Design review of a minibinder against a Paramecium IF5A protein

The target was the translation elongation factor IF5A C-terminal domain-containing protein from Paramecium, possibly a single domain of it.

Target sequence: MLYNLIPGKQSYLEKVQNVKQGDYLLFKDEPYKILKGQVKMSSHGICAYFKVEHAFSKQILEDKFHSNGYLEIPVIQFEEYNLVGINDDDFLSLLKSNGTIREDLKMPIYKELSNKIKMWFEDGKVIIVQIMKYLDKEEVFDARCDE

Starting binder sequence: SRRERIRRIVERLIDEYRKFVEAEGDEPGFSFDWDNILEVFVDLIGQLSREDREELVDRLEGFLSESEDGRDFIRRLRRRLRER

Backbone model:
């Protein structure tokens, strides 16, 4: 009964064996996408090692990341907004489906994406911004344009 | 004895390896470093008696024979152990 009312669960532990390519893991409270894992052995044991990509900076790391055979997995949600303005401090004006505007999120830190958003905006394109929600945080994750 | 310790290490490695093989599904987040795993088993199993070698390889085959990669691994392992 309490699972419908589970308060504030923002991540969970998962057996290393159960992860899929493209899943996210948490490392130092940041989401990293699993690109590639490899299971290796020594006389001391068997272990999976992963190549991962930071969800926002695209930084590549390689490590085992797990503790006692478990990885921490973030509960992730995505939301989309229309971009209606880029403010002086690189905060974005984002239009929700209900017609309200939020202005608390900044341009992505990944330069390739931020440059594309800026270029599309200056060209007058219709821009949809995708936000990732994780650990009570929200960041610009991706964007696309129609024209 | 040293051989008994090595056998216990191999048995533990086999059990842990089985867990990864049996958990493998569609689009797993990992692949196996077959060459690395082969070398570890060759080095450790090769230190055991012929009877123990056969028993432990049979245990590995028990869960590896369902895939072509697993069958190839067992063939390679048996070849390497004969060379010792």
């Amino acid at each position: 009964m309490l699972y419908n009312l589970i308060p504030g669960k923002q991540s969970y532990l998962e057996k290393v064996q159960n992860v899929k390519q493209g899943d996210y893991l948490l490392f130092k409270d940041e989401p990293y996408k699993i690109l590639k894992g490899q299971v290796k052995m020594s006389s001391h044991g068997i272990c999976a090692y992963f190549k991962v990509e930071h969800a926002f900076s695209k930084q590549i790391l390689e490590d085992k990341f797990h503790s006692n055979g478990y990885l921490e997995i973030p509960v992730i949600q995505f939301e989309e907004y229309n971009l209606v303005g880029i403010n002086d401090d690189d905060f974005l004006s984002l239009l929700k489906s209900n017609g309200t505007i939020r202005e608390d999120l900044k341009m992505p830190i990944y330069k390739e994406l931020s440059n594309k958003i800026k270029m599309w905006f200056e060209d007058g394109k219709v821009i949809i911004v995708q936000i990732m929600k994780y650990l009570d945080k929200e960041e610009v994750f991706d964007a696309r344009c129609d024209e | 004895s040293r051989r008994e310790r090595i056998r216990r290490i191999v048995e533990r490695l086999i059990d842990e390896y089985r867990k990864f093989v049996e958990a493998e599904g569609d689009e797993p987040g990992f692949s196996f470093d077959w060459d690395n795993i082969l070398e570890v088993f060759v080095d450790l199993i090769g230190q055991l008696s012929r009877e123990d070698r056969e028993e432990l390889v049979d245990r590995l085959e028990g869960f590896l024979s369902e895939s072509e990669d697993g069958r190839d691994f067992i063939r390679r392992l048996r070849r390497r152990l004969r060379e010792r």

All structures and binding outcomes described here were computed rather than measured.

The first variant made the mutation F41->L in the binder's second helix, where F41 had rested against target M41. It ranked far worse than the starting design, which remained the template for further mutations. The model could not place it on the target with confidence, but as this was the only change, the size or flat ring of phenylalanine probably mattered, whether to the interface or to the binder's own fold.

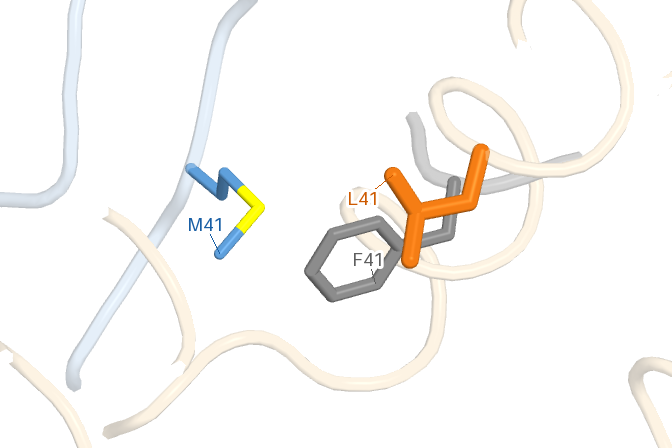
F41->L laid onto the template's pose beside target M41, with the old side chain gray, the new one orange and the target blue. Only one of the repeated predictions is pictured each time, with dashes for its possible hydrogen bonds; the text goes by what most predictions agree on, which may be fewer bonds.

In the first helix, F20->I replaced a ring that had touched target V16, Q17, V39, I46 and A48. Predicted binding was much weaker, and no reliable pose emerged. Isoleucine is also hydrophobic, but it is shorter and branches next to the backbone, so it may have been unable to reach across this largely nonpolar patch.

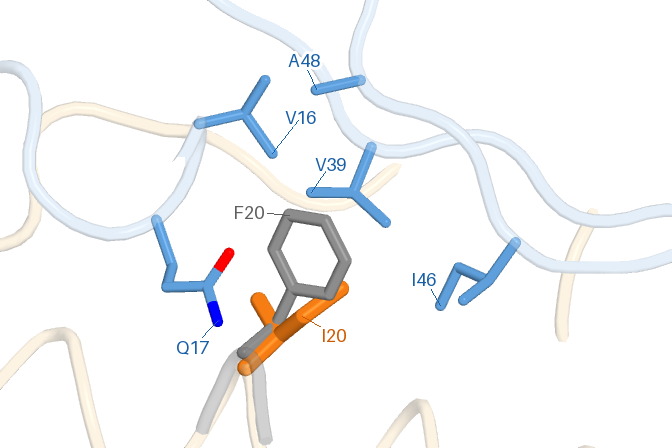
F20->I among target V16, Q17, V39, I46 and A48.

The next variant combined L13->V, D26->L and D33->E. Binder L13 had touched target M41 and G45, and D26 had made a backbone hydrogen bond to target K20. Binder D33 had lain against target Q38, paired backbones with V39 and formed a salt bridge with K40. By the model, this variant was far less likely to bind. Its placement was uncertain, and no single mutation could be blamed.

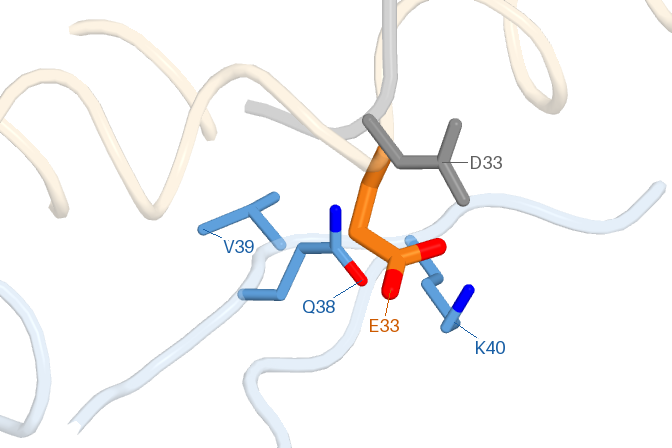
D33->E laid onto the template's pose, with target Q38, V39 and K40.

F20->I was then paired with D26->E and L44->M. The old residues had met the target's patch around V39, its K20 and its S43, respectively. The combination ranked far worse than the template and gave no dependable pose. F20->I had done similar damage alone, so little could be learned about its companions.

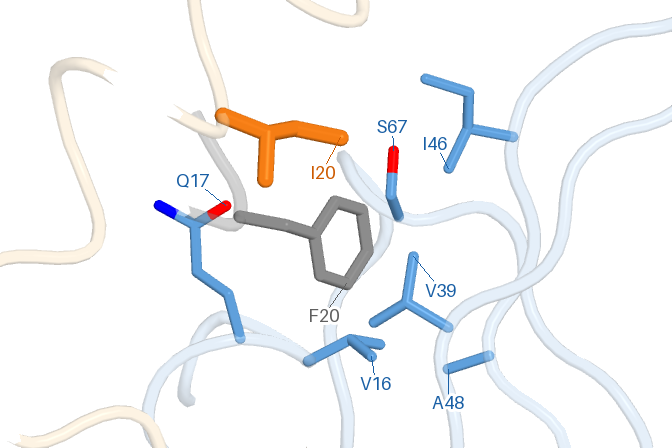
F20->I in the triple variant, with target V16, Q17, V39, I46, A48 and S67.

Another variant carried L13->D, E27->D and F30->Y. Binder L13 had sat against target M41 and G45, E27 had shared a backbone hydrogen bond with target Q21, and F30, on the binder's strand, had touched target Q17, G37 and V39. Together the mutations were expected to hurt greatly. No trustworthy contacts could be read. A charge beside the nonpolar target M41 was one plausible cause, and the hydroxyl added to the ring was another.

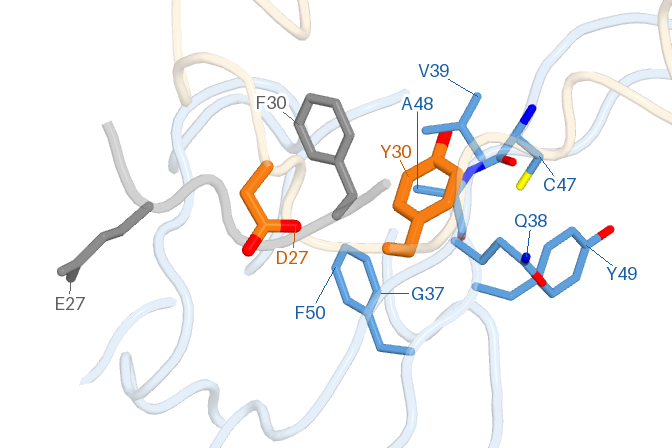
F30->Y and E27->D laid onto the template's pose, near target G37 to V39 and C47 to F50.

D26->S shortened the binder loop residue that had made a backbone hydrogen bond to target K20. This variant was predicted to bind more tightly and became the template. S26 only grazed target K20, while binder K19 gained a contact with target Q17. Serine may have let the loop and the adjoining helix settle differently, since its own contacts did not explain the gain.

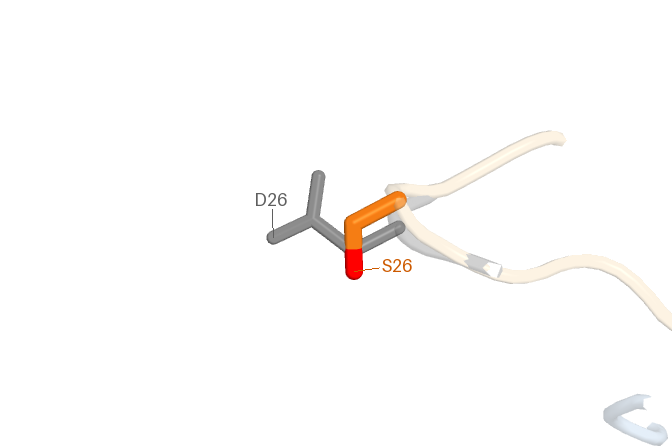
D26->S, with no target residue close enough to be drawn.

F20->M and E24->F came together in the first helix. F20 had covered target V16, Q17, V39, I46 and A48, whereas E24 had had no lasting contact. The pair ranked better and was carried forward.

The binder shifted on the target. M20 lay against target V39, I46, C47, A48 and N68, and F24 met target Q17. Binder L13 picked up target I46 and binder F30 reached target K20 and F50, although binder E16, Y17 and G29 lost contacts with target I46, M41 and V19, respectively. Flexible, unbranched methionine may have fitted the patch while the new ring took over at target Q17, but neither mutation was tested alone.

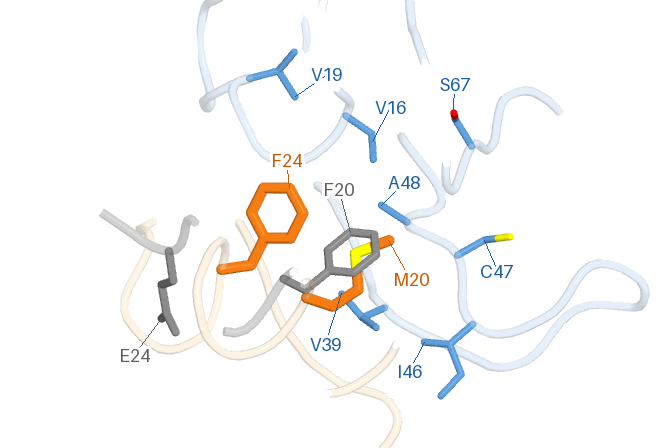
F20->M and E24->F with target V16, V19, V39, I46, C47, A48 and S67.

On this template, Y17->H and F24->M replaced rings that had leaned on target I46 and Q17, respectively. The model made binding much less likely, and the pair was dropped. The pose moved, neither new residue kept a steady contact, and binder M20 lost target A48 and N68. The two larger side chains had probably helped to seat the first helix.

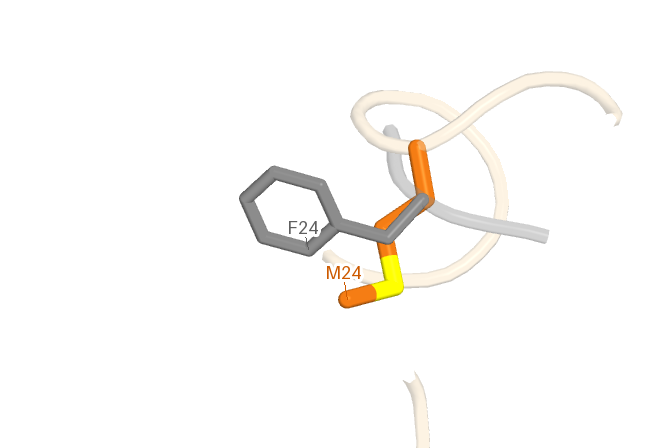
F24->M with the template laid onto the new pose and no target residue near enough to be drawn.

L13->K changed a leucine that by now touched target M41, G45 and I46. It was predicted to bind more weakly, so leucine stayed. Of those target residues, K13 kept only M41, which suggested that a charged, flexible chain covered this nonpolar surface less well.

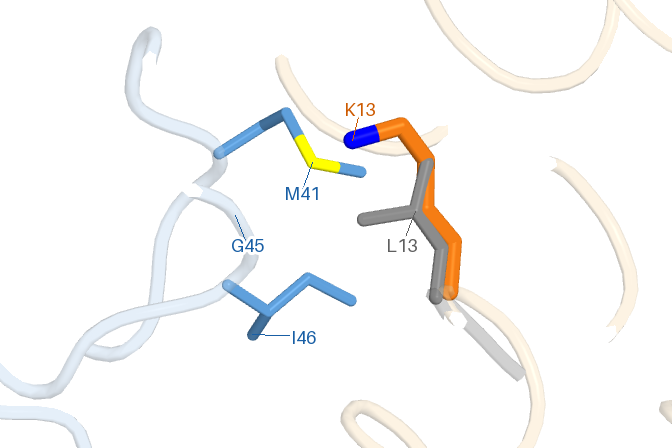
L13->K beside target M41, G45 and I46.

A23->Y, F30->T and S31->T were tried as a group. Binder A23 had touched target Q17, F30 had touched target K20, G37 and F50, and S31 had paired its backbone with target G37 and V39. The group ranked far worse. Y23 gained hydrogen bonds to target Q17 and the G69 backbone, and T31 preserved the strand pairing, but T30 reached only target G37 and Q38. Loss of the large ring was a likely cause, though it was not isolated.

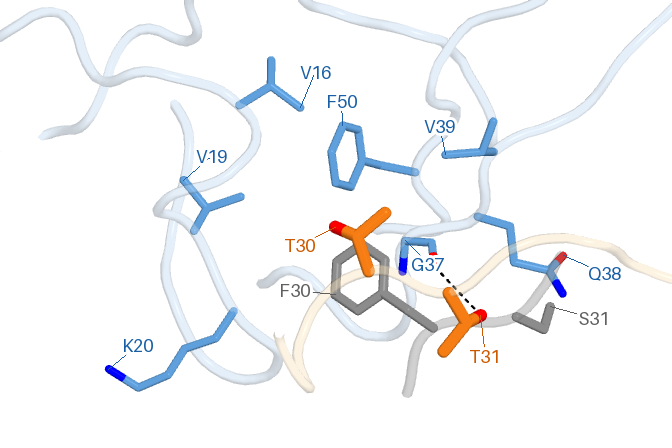
F30->T and S31->T near target residues including K20, G37, Q38, V39 and F50.

M20->R and F30->Q altered the methionine on the target's V39, I46 and A48 patch and the ring beside its K20, G37 and F50. Much weaker binding was predicted. The model found no convincing placement, perhaps because two nonpolar anchors had given way to charged or polar groups, which are costly to bury.

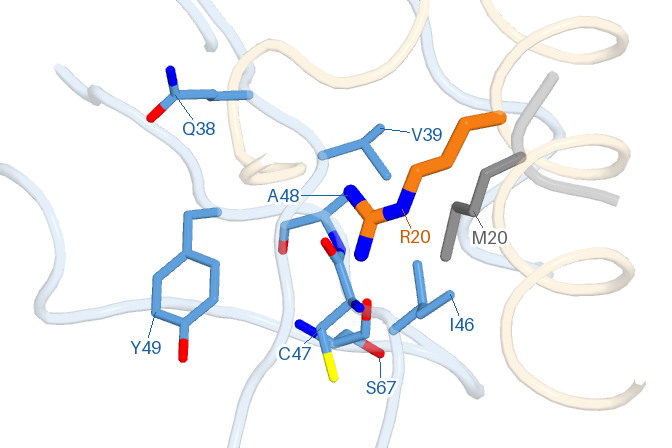
M20->R laid onto the template's pose, near target residues including V39, I46, C47 and A48.

The following variant joined M20->F with E27->Y and V40->A. M20 had spanned target V39, I46, C47, A48 and N68, E27 had just brushed target K20, and V40 had touched target M41. These mutations were expected to hurt and were not kept. F20 regained target V16 and Q17 but lacked N68, Y27 lay against target K20, and A40 still met target M41. The restored ring may have fitted less well beside binder F24, or alanine may have covered too little; the contacts did not settle it.

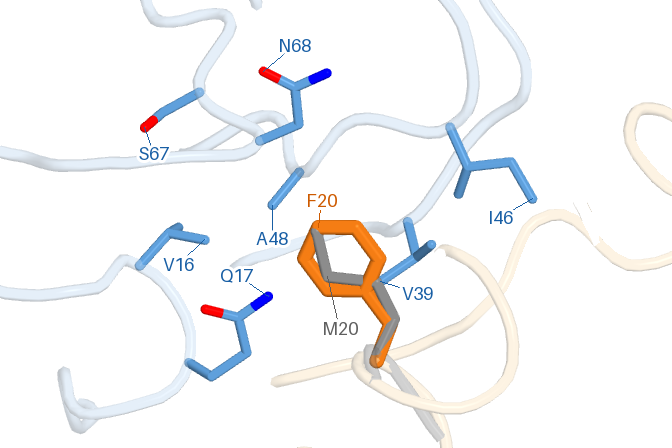
M20->F with target V16, Q17, V39, I46, A48, S67 and N68.

Y17->L, K19->V and E27->Q were introduced together. Binder Y17 had rested on target I46, while K19 and E27 had only skimmed target Q17 and K20, respectively. By the model, this variant was more likely to bind, and it became the template. L17 kept target I46, binder V19 and Q27 made fuller contact with target Q17 and K20, and binder F24 gained target V19. Closer packing along this edge may have accounted for the improvement, with each mutation's share unknown.

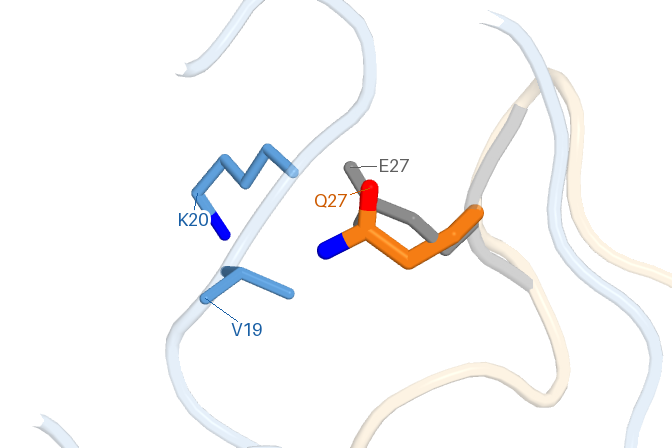
E27->Q beside target V19 and K20.

Q27->K and D33->Q changed the loops on either side of the binder's strand. Q27 had touched target K20, and D33 had touched target Q38 and K40 while pairing backbones with V39. The variant ranked worse and was set aside. K27 hydrogen-bonded to the backbone of target Q17 and V19, and Q33 added a bond to target Q38, but binder F24 lost target V19. Making the binder more positive near target K20 and K40 may have outweighed the new bonds.

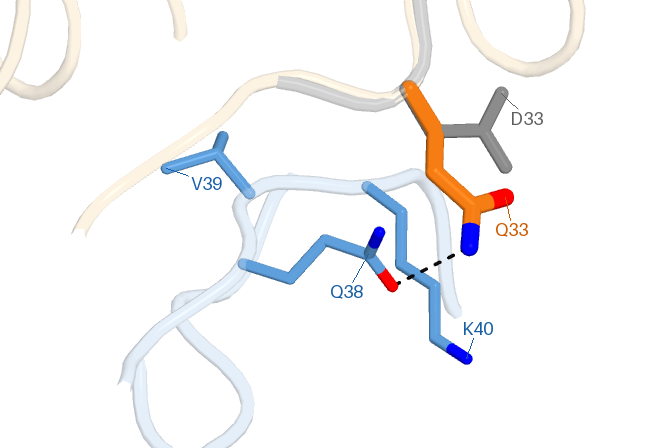
D33->Q with target Q38, V39 and K40.

Within the strand, S31->R and F32->E replaced a serine whose backbone had paired with target G37 and V39 and a ring that had rested on V39. Binding was predicted to be far weaker. The pairing survived and E32 still touched target V39, but binder M20 lost target C47 and A48, and binder L13 lost target I46. A carboxylate against valine probably disturbed the nonpolar packing, although the arginine could also have contributed.

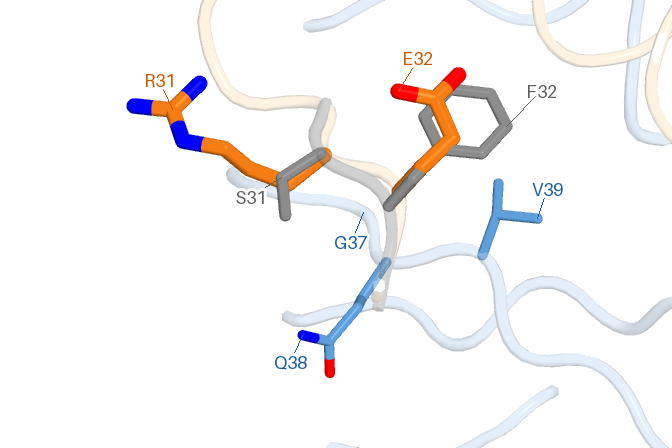
S31->R and F32->E alongside target G37, Q38 and V39.

F30->I, N36->K and F41->E spanned the strand and second helix. F30 had contacted target K20, G37 and F50, N36 had touched target M41 and hydrogen-bonded to its backbone, and F41 had met target I46. This set was expected to hurt. I30 retained only target G37, K36 hardly reached target M41, and E41 had no stable partner. Contact had thinned at all three sites, and any of them might have been responsible.

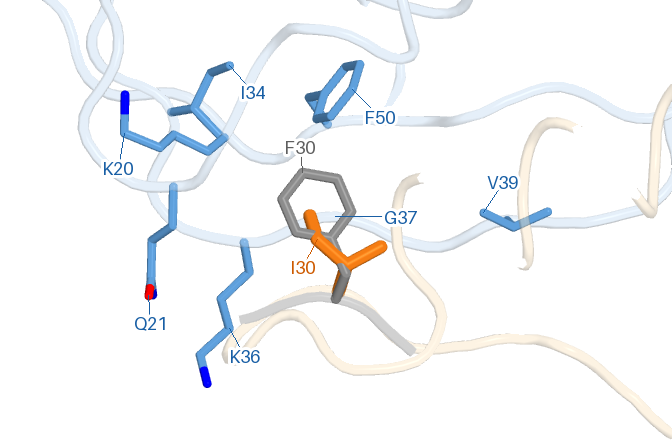
F30->I near target residues including K20, G37, V39 and F50.

A23->H and F32->I replaced binder residues that had lain against target Q17 and V39, respectively. The model judged the pair less likely to bind than the template. H23 touched target Q17 and N18 and hydrogen-bonded to the backbone of Q17 and V19. I32 stayed on target V39, but binder F41 lost target I46. The smaller residue at 32 may have loosened nearby packing, though the contacts gave no clear explanation.

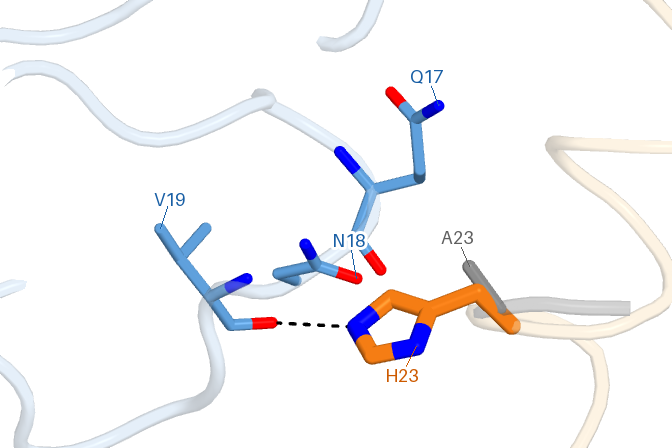
A23->H with target Q17, N18 and V19.

The best design overall carried Y17->L, K19->V, F20->M, E24->F, D26->S and E27->Q. It ranked far better than the starting design, and its interface was predicted with confidence.

Final binder sequence: SRRERIRRIVERLIDELRVMVEAFGSQPGFSFDWDNILEVFVDLIGQLSREDREELVDRLEGFLSESEDGRDFIRRLRRRLRER

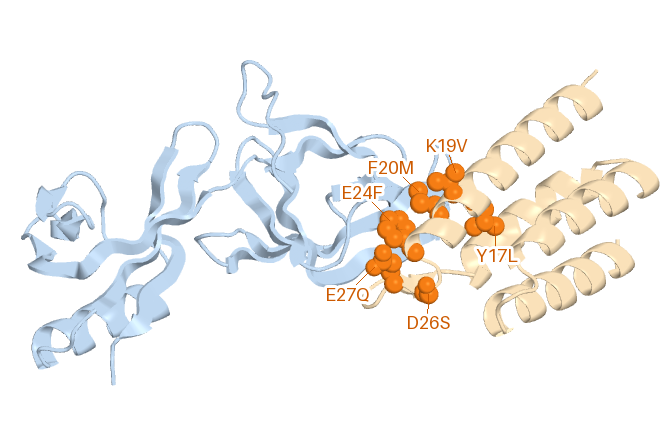
The whole final complex, with the target pale blue, the binder pale orange and the side chains that differ from the start as orange spheres.

The predictions favored a binder whose backbone at G29, S31 and D33 paired with target G37 and V39, with nonpolar side chains around that pairing. On the first helix, these were L13 and L17 against target I46, a long, unbranched M20 on the target's V39, I46 and A48 patch, and F24 against target Q17 and V19. Phenylalanine was preferred at binder positions 30, 32 and 41, facing target F50, V39 and I46, while binder N36 and V40 held target M41. At the edges, the best design had compact V19 and A23 by target Q17, neutral S26 and Q27 in the loop by target K20, and acidic D33 by target K40. Many of these preferences rested on mutations made in groups.

The predictions disfavored isoleucine at binder position 20, leucine at 41 and lysine at 13, along with combinations that put charged or polar residues at the nonpolar anchors. Extra hydrogen bonds at the rim did not rescue variants that gave up packing elsewhere.